Q: The target is a DUF2262 domain-containing protein from Enterococcus.

Target sequence: MFTYDKDDEMYVVEIEGLTFCCEEIQNGSEATVKKLVEAYQNRFSNIVSFMLPELEEFYGNLTIDEVVKNLGKATINLDNNQVTYAEQTLDNTHIFCYEFDDNFNELYYFSIDG

Starting binder: LKKRYEALEDSIRVSKQEPGGKVVVGAPASNGEKFEFEFDNKADATAFLAEVEAFRDFNDFEATLEWLREKLAQ

Computed backbone of the complex, before any changes:
């Protein structure tokens, strides 16, 4: 299921419009990916609502639809439970990042980095 | 350009959130340390977030950790 990316030294899988990565494949990594795909899809509205207040403060007034259209593909790092939106299109100079736990039921440390 | 994947390199992110009516500036570091600072109002939190970003951008990782540890001890 995973493909090794030699340049980044990461195992990578793209599935259901998400990218997952890790430095080493663990026992149960594939089951974890399948579970997180479903959880992400189920929690997506909550994830957007979690990010929206800081995005509005940074970019000015935004609707949920504008965030959704501009967020781009999520990359989920299995080693540290970190999500990155490096392909977001609200600007050309920042990435969005947060940490999660409990299948996206807990979200922490939303940052706009750049 | 941003990297496709977050590197496991020396880095400190800075976040601001308003849980439970308080404003919290968080600074999770790549070494696993988590710094959290509470503020009574958004203006003070925003000013501190900018201060952390400024220090981080002009100092190395270890100096920024030391600075954050001192701030937390105050």
């Amino acid at each position: 299921m995973f493909t090794y990316d030699k340049d980044d030294e990461m195992y990578v899988v793209e599935i259901e419009g998400l990218t997952f990565c890790c430095e080493e494949i663990q026992n149960g990594s594939e089951a974890t990916v399948k579970k997180l795909v479903e959880a992400y899809q189920n929690r997506f509205s909550n994830i957007v609502s979690f990010m929206l207040p800081e995005l509005e403060e940074f970019y000015g007034n935004l609707t949920i639809d504008e965030v959704v259209k501009n967020l781009g593909k999520a990359t989920i790092n299995l080693d540290n439970n970190q999500v990155t939106y490096a392909e977001q299109t609200l600007d050309n100079t920042h990435i969005f990042c947060y940490e999660f736990d409990d299948n996206f039921n807990e979200l922490y440390y939303f940052s706009i980095d750049g | 350009l941003k990297k496709r994947y977050e590197a496991l390199e020396d880095s400190i992110r800075v976040s601001k959130q308003e849980p439970g009516g308080k404003v919290v500036v968080g600074a999770p570091a790549s070494n696993g340390e988590k710094f959290e600072f509470e503020f009574d109002n958004k203006a003070d939190a925003t000013a501190f977030l900018a201060e952390v970003e400024a220090f981080r951008d002009f100092n190395d990782f270890e100096a920024t950790l030391e600075w954050l540890r001192e701030k937390l001890a105050q």

A: Every structure and every effect on binding described here comes from computation, not from measurement.

Q: The first trial changes the binder's proline 19 to arginine. How does it fare?

A: It is predicted to bind better. Neither residue at this spot in strand 1 makes a lasting contact with the target. Elsewhere, binder Arg4 gains a salt bridge with target Asp8 and binder Tyr5 leaves target Thr75, so any benefit seems indirect. This variant becomes the template, the best design so far, on which new mutations are made and judged.

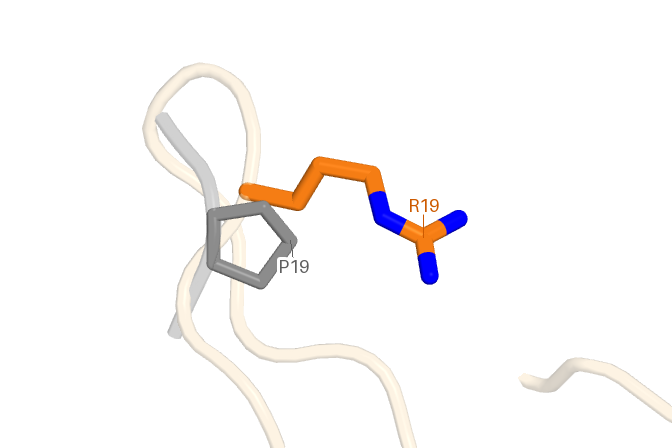
Proline 19 to arginine, with the old side chain gray and the new one orange; target residues, otherwise blue, are too distant to appear. Throughout, dashed lines are the polar contacts of just the one model drawn; some don't hold up in repeat predictions, and the text doesn't count them.

Q: What about lysine 2 to leucine together with proline 28 to serine?

A: The pair underperforms badly in silico. Position 2, in helix 1, has no stable target contact either way. In strand 2, Ser28 lies against target Tyr109, as the proline does, and adds a hydrogen bond to target Glu99. However, binder Lys16 stops packing against target Glu54, and binder Arg4 loses its salt bridge. Neither mutation can be blamed alone, and both are dropped.

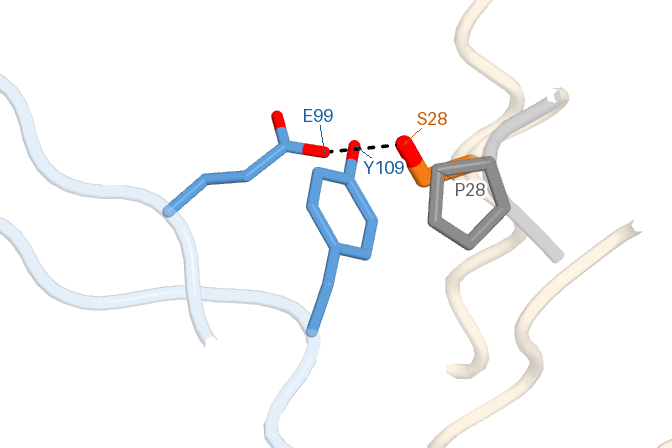
Proline 28 to serine, with target Glu99 and Tyr109.

Q: And glycine 26 to proline?

A: That is predicted to bind far worse. In the template, Gly26 of strand 2 just grazes target Tyr109. The variant cannot be placed reliably on the target, so its contacts are unknown. Proline restricts the backbone and lacks an amide hydrogen, which may disrupt the strand.

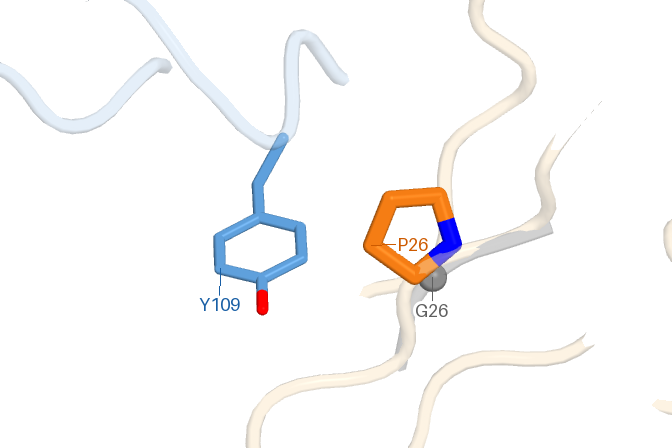
Glycine 26 to proline, laid onto the template's pose beside target Tyr109.

Q: What does arginine 13 to methionine do?

A: It underperforms the template by a wide margin in silico. From a binder loop, Arg13 forms a salt bridge with target Glu99, hydrogen-bonds to target Ser111 and the Tyr109 backbone, and rests against target Cys97, Ser111 and Asp113. Methionine keeps only the packing against Asp113. It is long but uncharged and its side chain donates no hydrogen bonds, which probably explains the loss.

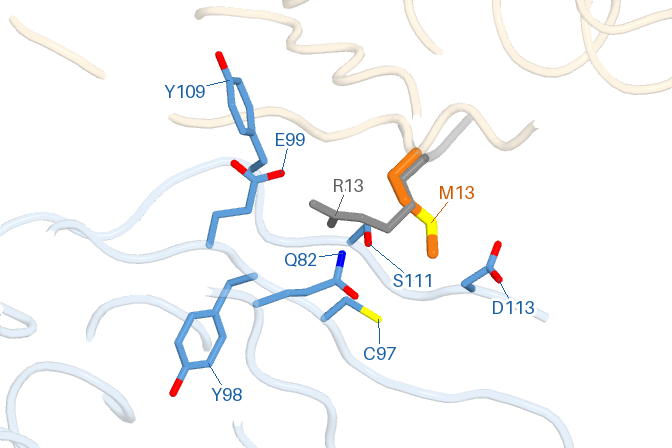
Arginine 13 to methionine, with target Cys97, Glu99, Tyr109, Ser111 and Asp113.

Q: How does leucine 1 to histidine compare?

A: Predicted binding is about the same. At the binder's N-terminus, leucine touches target Glu87, whereas histidine touches target Asp7. Binder Tyr5 also picks up target Val12 and Thr19, with no evident net benefit. The template keeps Leu1.

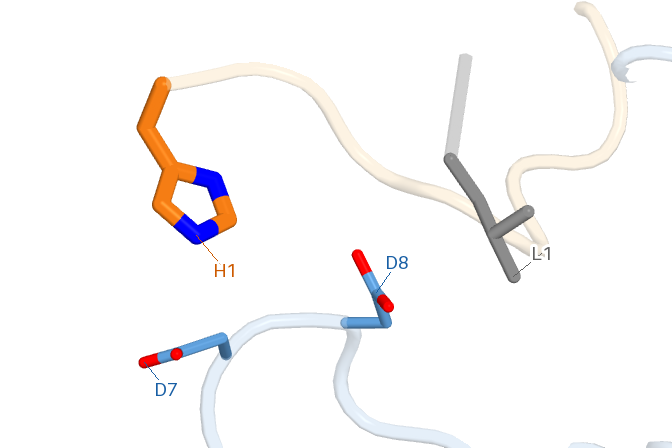
Leucine 1 to histidine, with the old binder laid onto the new pose near target Asp7 and Asp8.

Q: Suppose a trial combines arginine 13 to lysine with valine 14 to threonine?

A: Then the design is predicted to bind worse. Lys13 still meets target Cys97, but its salt bridge goes to target Asp113 instead of Glu99, and arginine's hydrogen bonds vanish. Its loop neighbor at 14 only skims target Phe110 and Ser111 in either form. Binder Arg4 also loses its salt bridge. Positive charge alone seems not to replace arginine, though the threonine may contribute.

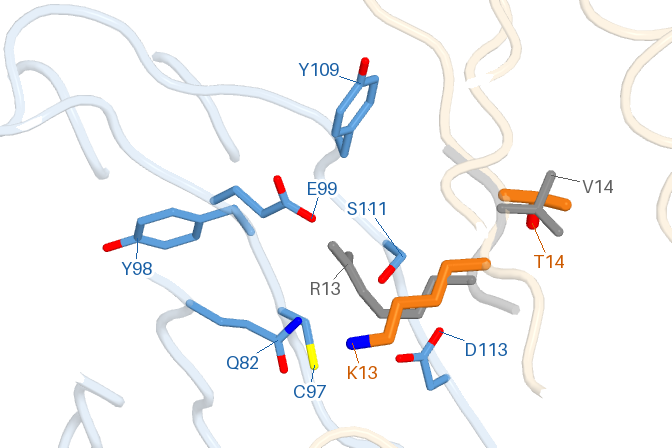
Arginine 13 to lysine and valine 14 to threonine, with target Cys97, Glu99, Ser111 and Asp113.

Q: What happens with glutamate 36 to tyrosine?

A: Predicted binding is far worse. Glu36, in the binder's strand 3, both lies against target Tyr109 and hydrogen-bonds to it. Tyrosine preserves the packing but not the bond, and binder Arg4 again loses its salt bridge. A carboxylate is a good acceptor for a tyrosine hydroxyl, and a bulky ring is apparently a poor substitute.

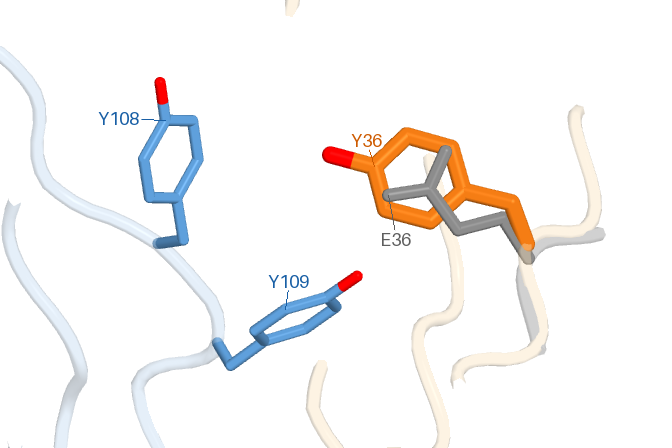
Glutamate 36 to tyrosine, with target Tyr108 and Tyr109.

Q: And tyrosine 5 to methionine?

A: It performs on a par with the template in silico and is not kept. Either side chain reaches from helix 1 to target Met10, suggesting that this hydrophobic contact needs no ring. The bridge from binder Arg4 to target Asp8 disappears here too, so its loss alone is unlikely to explain the earlier declines.

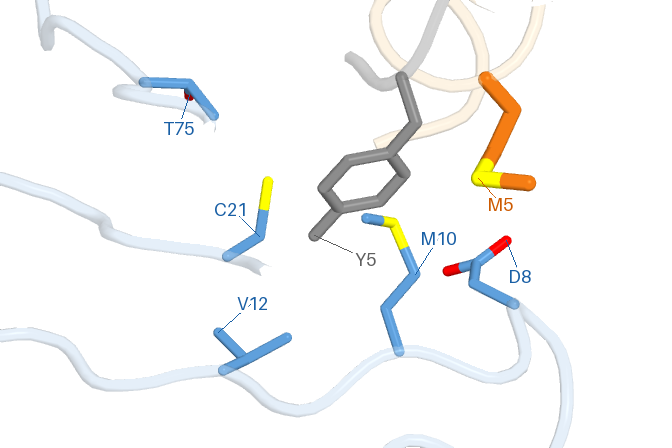
Tyrosine 5 to methionine, with target Met10, Val12, Cys21 and Thr75.

Q: What comes of serine 15 to alanine?

A: The prediction is essentially unchanged. Both small residues fit against target Tyr109 and Phe110 from strand 1, and binder Tyr5 regains target Thr75. The serine hydroxyl looks dispensable, but Ser15 stays in the template.

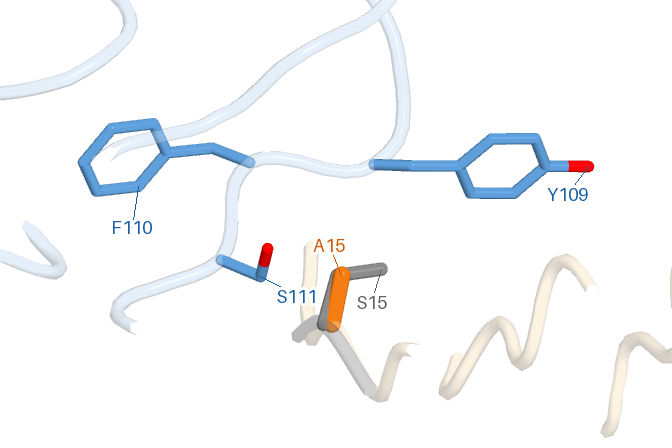
Serine 15 to alanine, with target Tyr109, Phe110 and Ser111.

Q: In the same strand, how about glutamine 17 to leucine?

A: It underperforms in silico. Gln17 lightly brushes target Phe50, Leu107, Tyr108 and Tyr109, while leucine holds no consistent contact. In the starting design, the glutamine hydrogen-bonds to the target's backbone at Tyr109, so its polar amide may suit this spot better than a branched hydrocarbon.

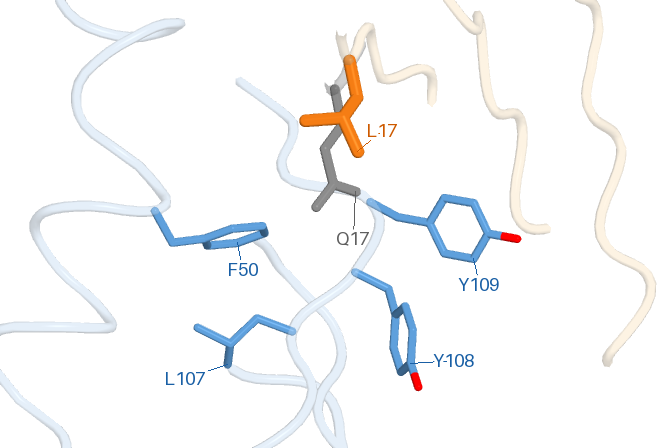
Glutamine 17 to leucine, with target Phe50, Leu107, Tyr108 and Tyr109.

Q: What of arginine 13 to leucine plus glutamine 17 to methionine?

A: This variant is predicted to bind far worse. Leu13 sits against target Cys97 and Asp113 but makes none of arginine's polar bonds. The binder shifts on the target, its Met17 meets target Phe50, and its Arg56 forms a salt bridge with target Asp113. Losing Arg13 is a plausible cause, given the earlier methionine at that position, though this trial does not separate the mutations.

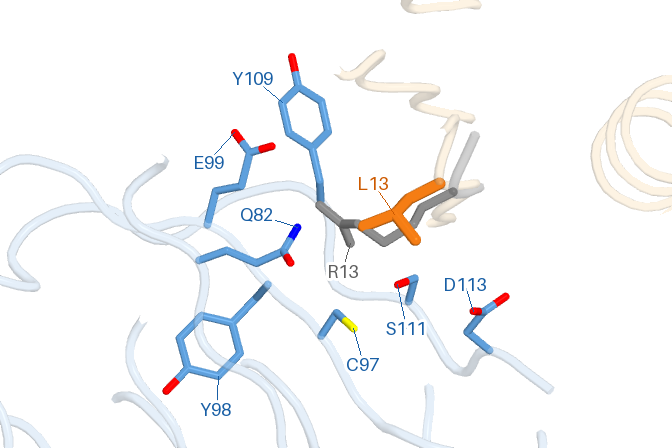
Arginine 13 to leucine, with target Cys97, Glu99, Ser111 and Asp113.

Q: How do arginine 4 to leucine and phenylalanine 58 to glutamate do together?

A: They outperform the template in silico, and both are carried forward. In helix 1, position 4 trades its salt bridge with target Asp8 for packing against target Thr84 and Ala86, whose methyl groups should suit leucine. Binder Lys2 gains a backbone hydrogen bond to Asp8. Position 58, in helix 2, has no persistent target contact before or after. The new packing is a tempting explanation, but the credit belongs to the pair.

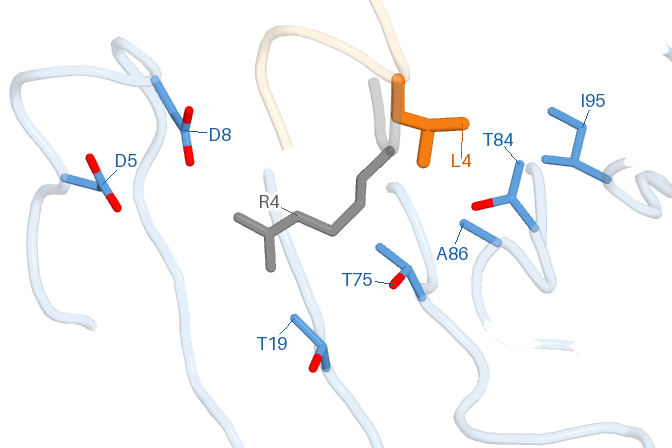
Arginine 4 to leucine, with target Asp8, Thr75, Thr84, Ala86 and Ile95.

Q: What follows from leucine 4 to isoleucine?

A: The two are roughly tied in silico, so Leu4 remains. Isoleucine keeps target Thr84 and Ala86 and adds Thr75, while binder Leu1 gains target Met10. The patch seems to accept either branched hydrophobic shape.

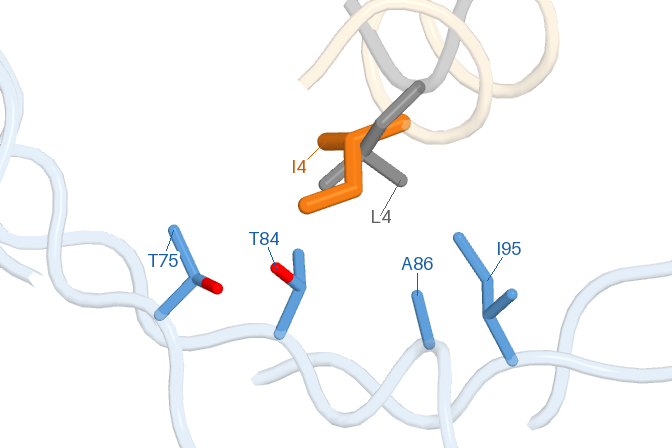
Leucine 4 to isoleucine, with target Thr75, Thr84, Ala86 and Ile95.

Q: And glycine 26 to asparagine?

A: It is predicted to bind much worse. Asn26 presses against target Tyr109, and binder Glu36 loses both its hydrogen bond and its packing with that tyrosine. Taken with the proline result, this suggests that glycine suits the position because it leaves room for the target's ring.

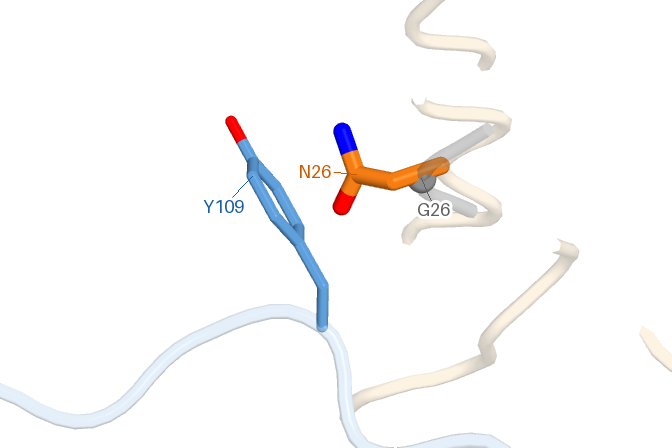
Glycine 26 to asparagine, with target Tyr109.

Q: What is the result of arginine 13 to threonine with valine 14 to serine?

A: The combination heavily underperforms in silico. Thr13 scarcely reaches target Asp113, and Ser14, like valine, only skims target Phe110 and Ser111. Elsewhere, binder Gln17 gains a hydrogen bond to the target's Leu107 backbone and binder Arg19 meets target Tyr108, while binder Lys16 loses its packing against target Glu54. Threonine is probably too short to replace arginine's network, though the serine's share is unknown.

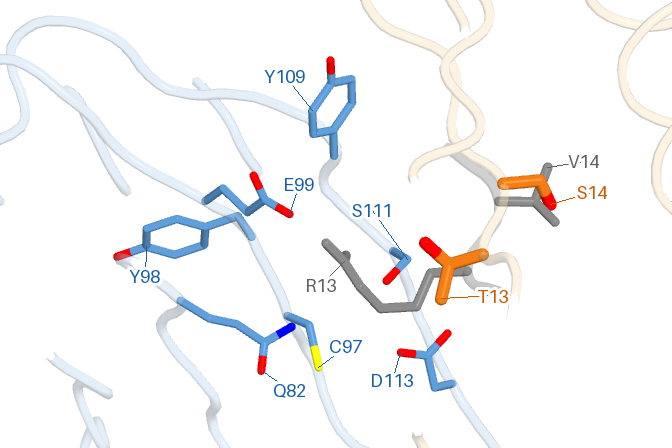
Arginine 13 to threonine and valine 14 to serine, with target Cys97, Glu99, Ser111 and Asp113.

Q: How about lysine 16 to alanine with glutamate 18 to proline?

A: Far worse binding is predicted. Binder Lys16 forms salt bridges with Glu54 and Glu57 on a target helix, whereas alanine makes only glancing contact with Glu54. Position 18 has no settled target contact in either form. Lost charge pairing could be responsible, as could a proline distorting strand 1.

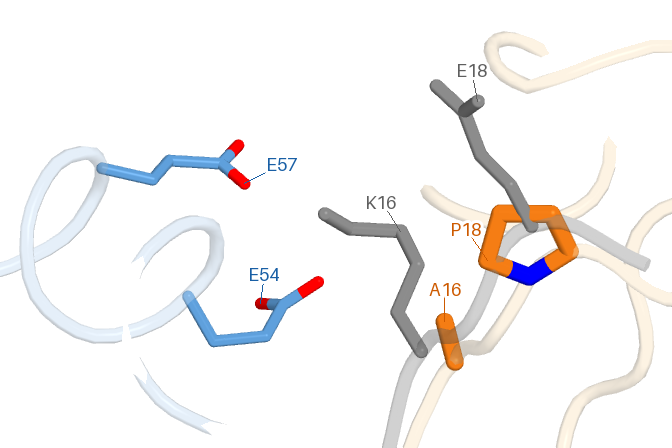
Lysine 16 to alanine and glutamate 18 to proline, with target Glu54 and Glu57.

Q: What does leucine 49 to lysine do?

A: It is predicted to bind better and joins the template. In helix 2, Leu49 makes no sustained target contact, while lysine just reaches target Glu54. Binder Gln17 also gains a hydrogen bond to the target's Leu107 backbone. Positive charge near the acidic helix may help, but Lys49 shows no salt bridge, so that reading is tentative.

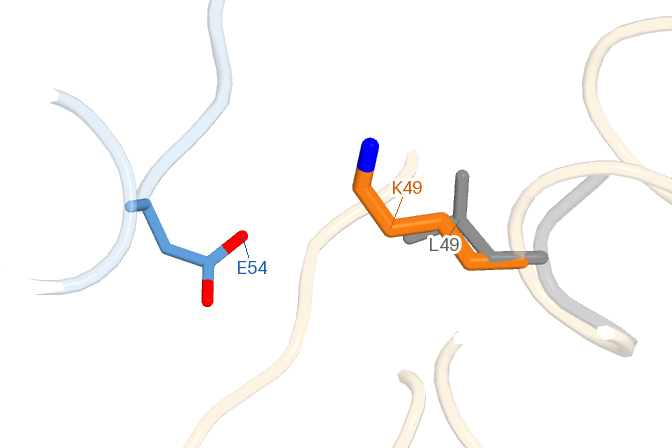
Leucine 49 to lysine, with target Glu54.

Q: Which design ranks highest overall?

A: The one combining proline 19 to arginine, arginine 4 to leucine, phenylalanine 58 to glutamate and leucine 49 to lysine. It is predicted to bind far better than the start, and its interface is modelled with confidence.

Its sequence: LKKLYEALEDSIRVSKQERGGKVVVGAPASNGEKFEFEFDNKADATAFKAEVEAFRDENDFEATLEWLREKLAQ

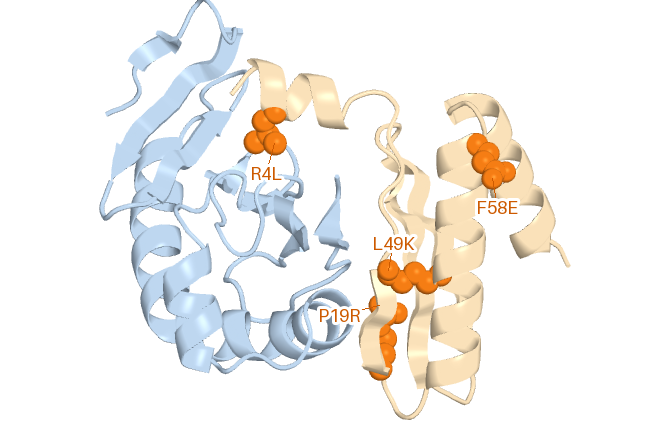
The whole final complex, with the target pale blue, the binder pale orange and side chains that differ from the start as orange spheres.

Q: So what does this target want from a binder?

A: The predictions favor arginine at binder position 13, bonding to target Glu99, Ser111 and the Tyr109 backbone. Around target Tyr109, they favor glycine at binder position 26, glutamate at 36 and a small residue at 15. Binder Pro28 and Lys34 also flank that tyrosine, with Lys34 pairing with target Glu99.

Facing the target's Glu54 and Glu57, the best design has Lys16, with Lys49 nearby, while its polar Gln17 reaches the target backbone. In binder helix 1, leucine or isoleucine at 4 suits target Thr84 and Ala86, and tyrosine or methionine at 5 suits target Met10. The case for Lys16, Pro28 and a hydrophobic residue at 4 rests on paired mutations, and contacts do not explain the roles of binder Arg19 and Glu58.

The predictions disfavor replacing the binder's Arg13, crowding position 26, or trading Glu36 or Gln17 for a more hydrophobic residue, and they give reason for caution about new prolines in its strands.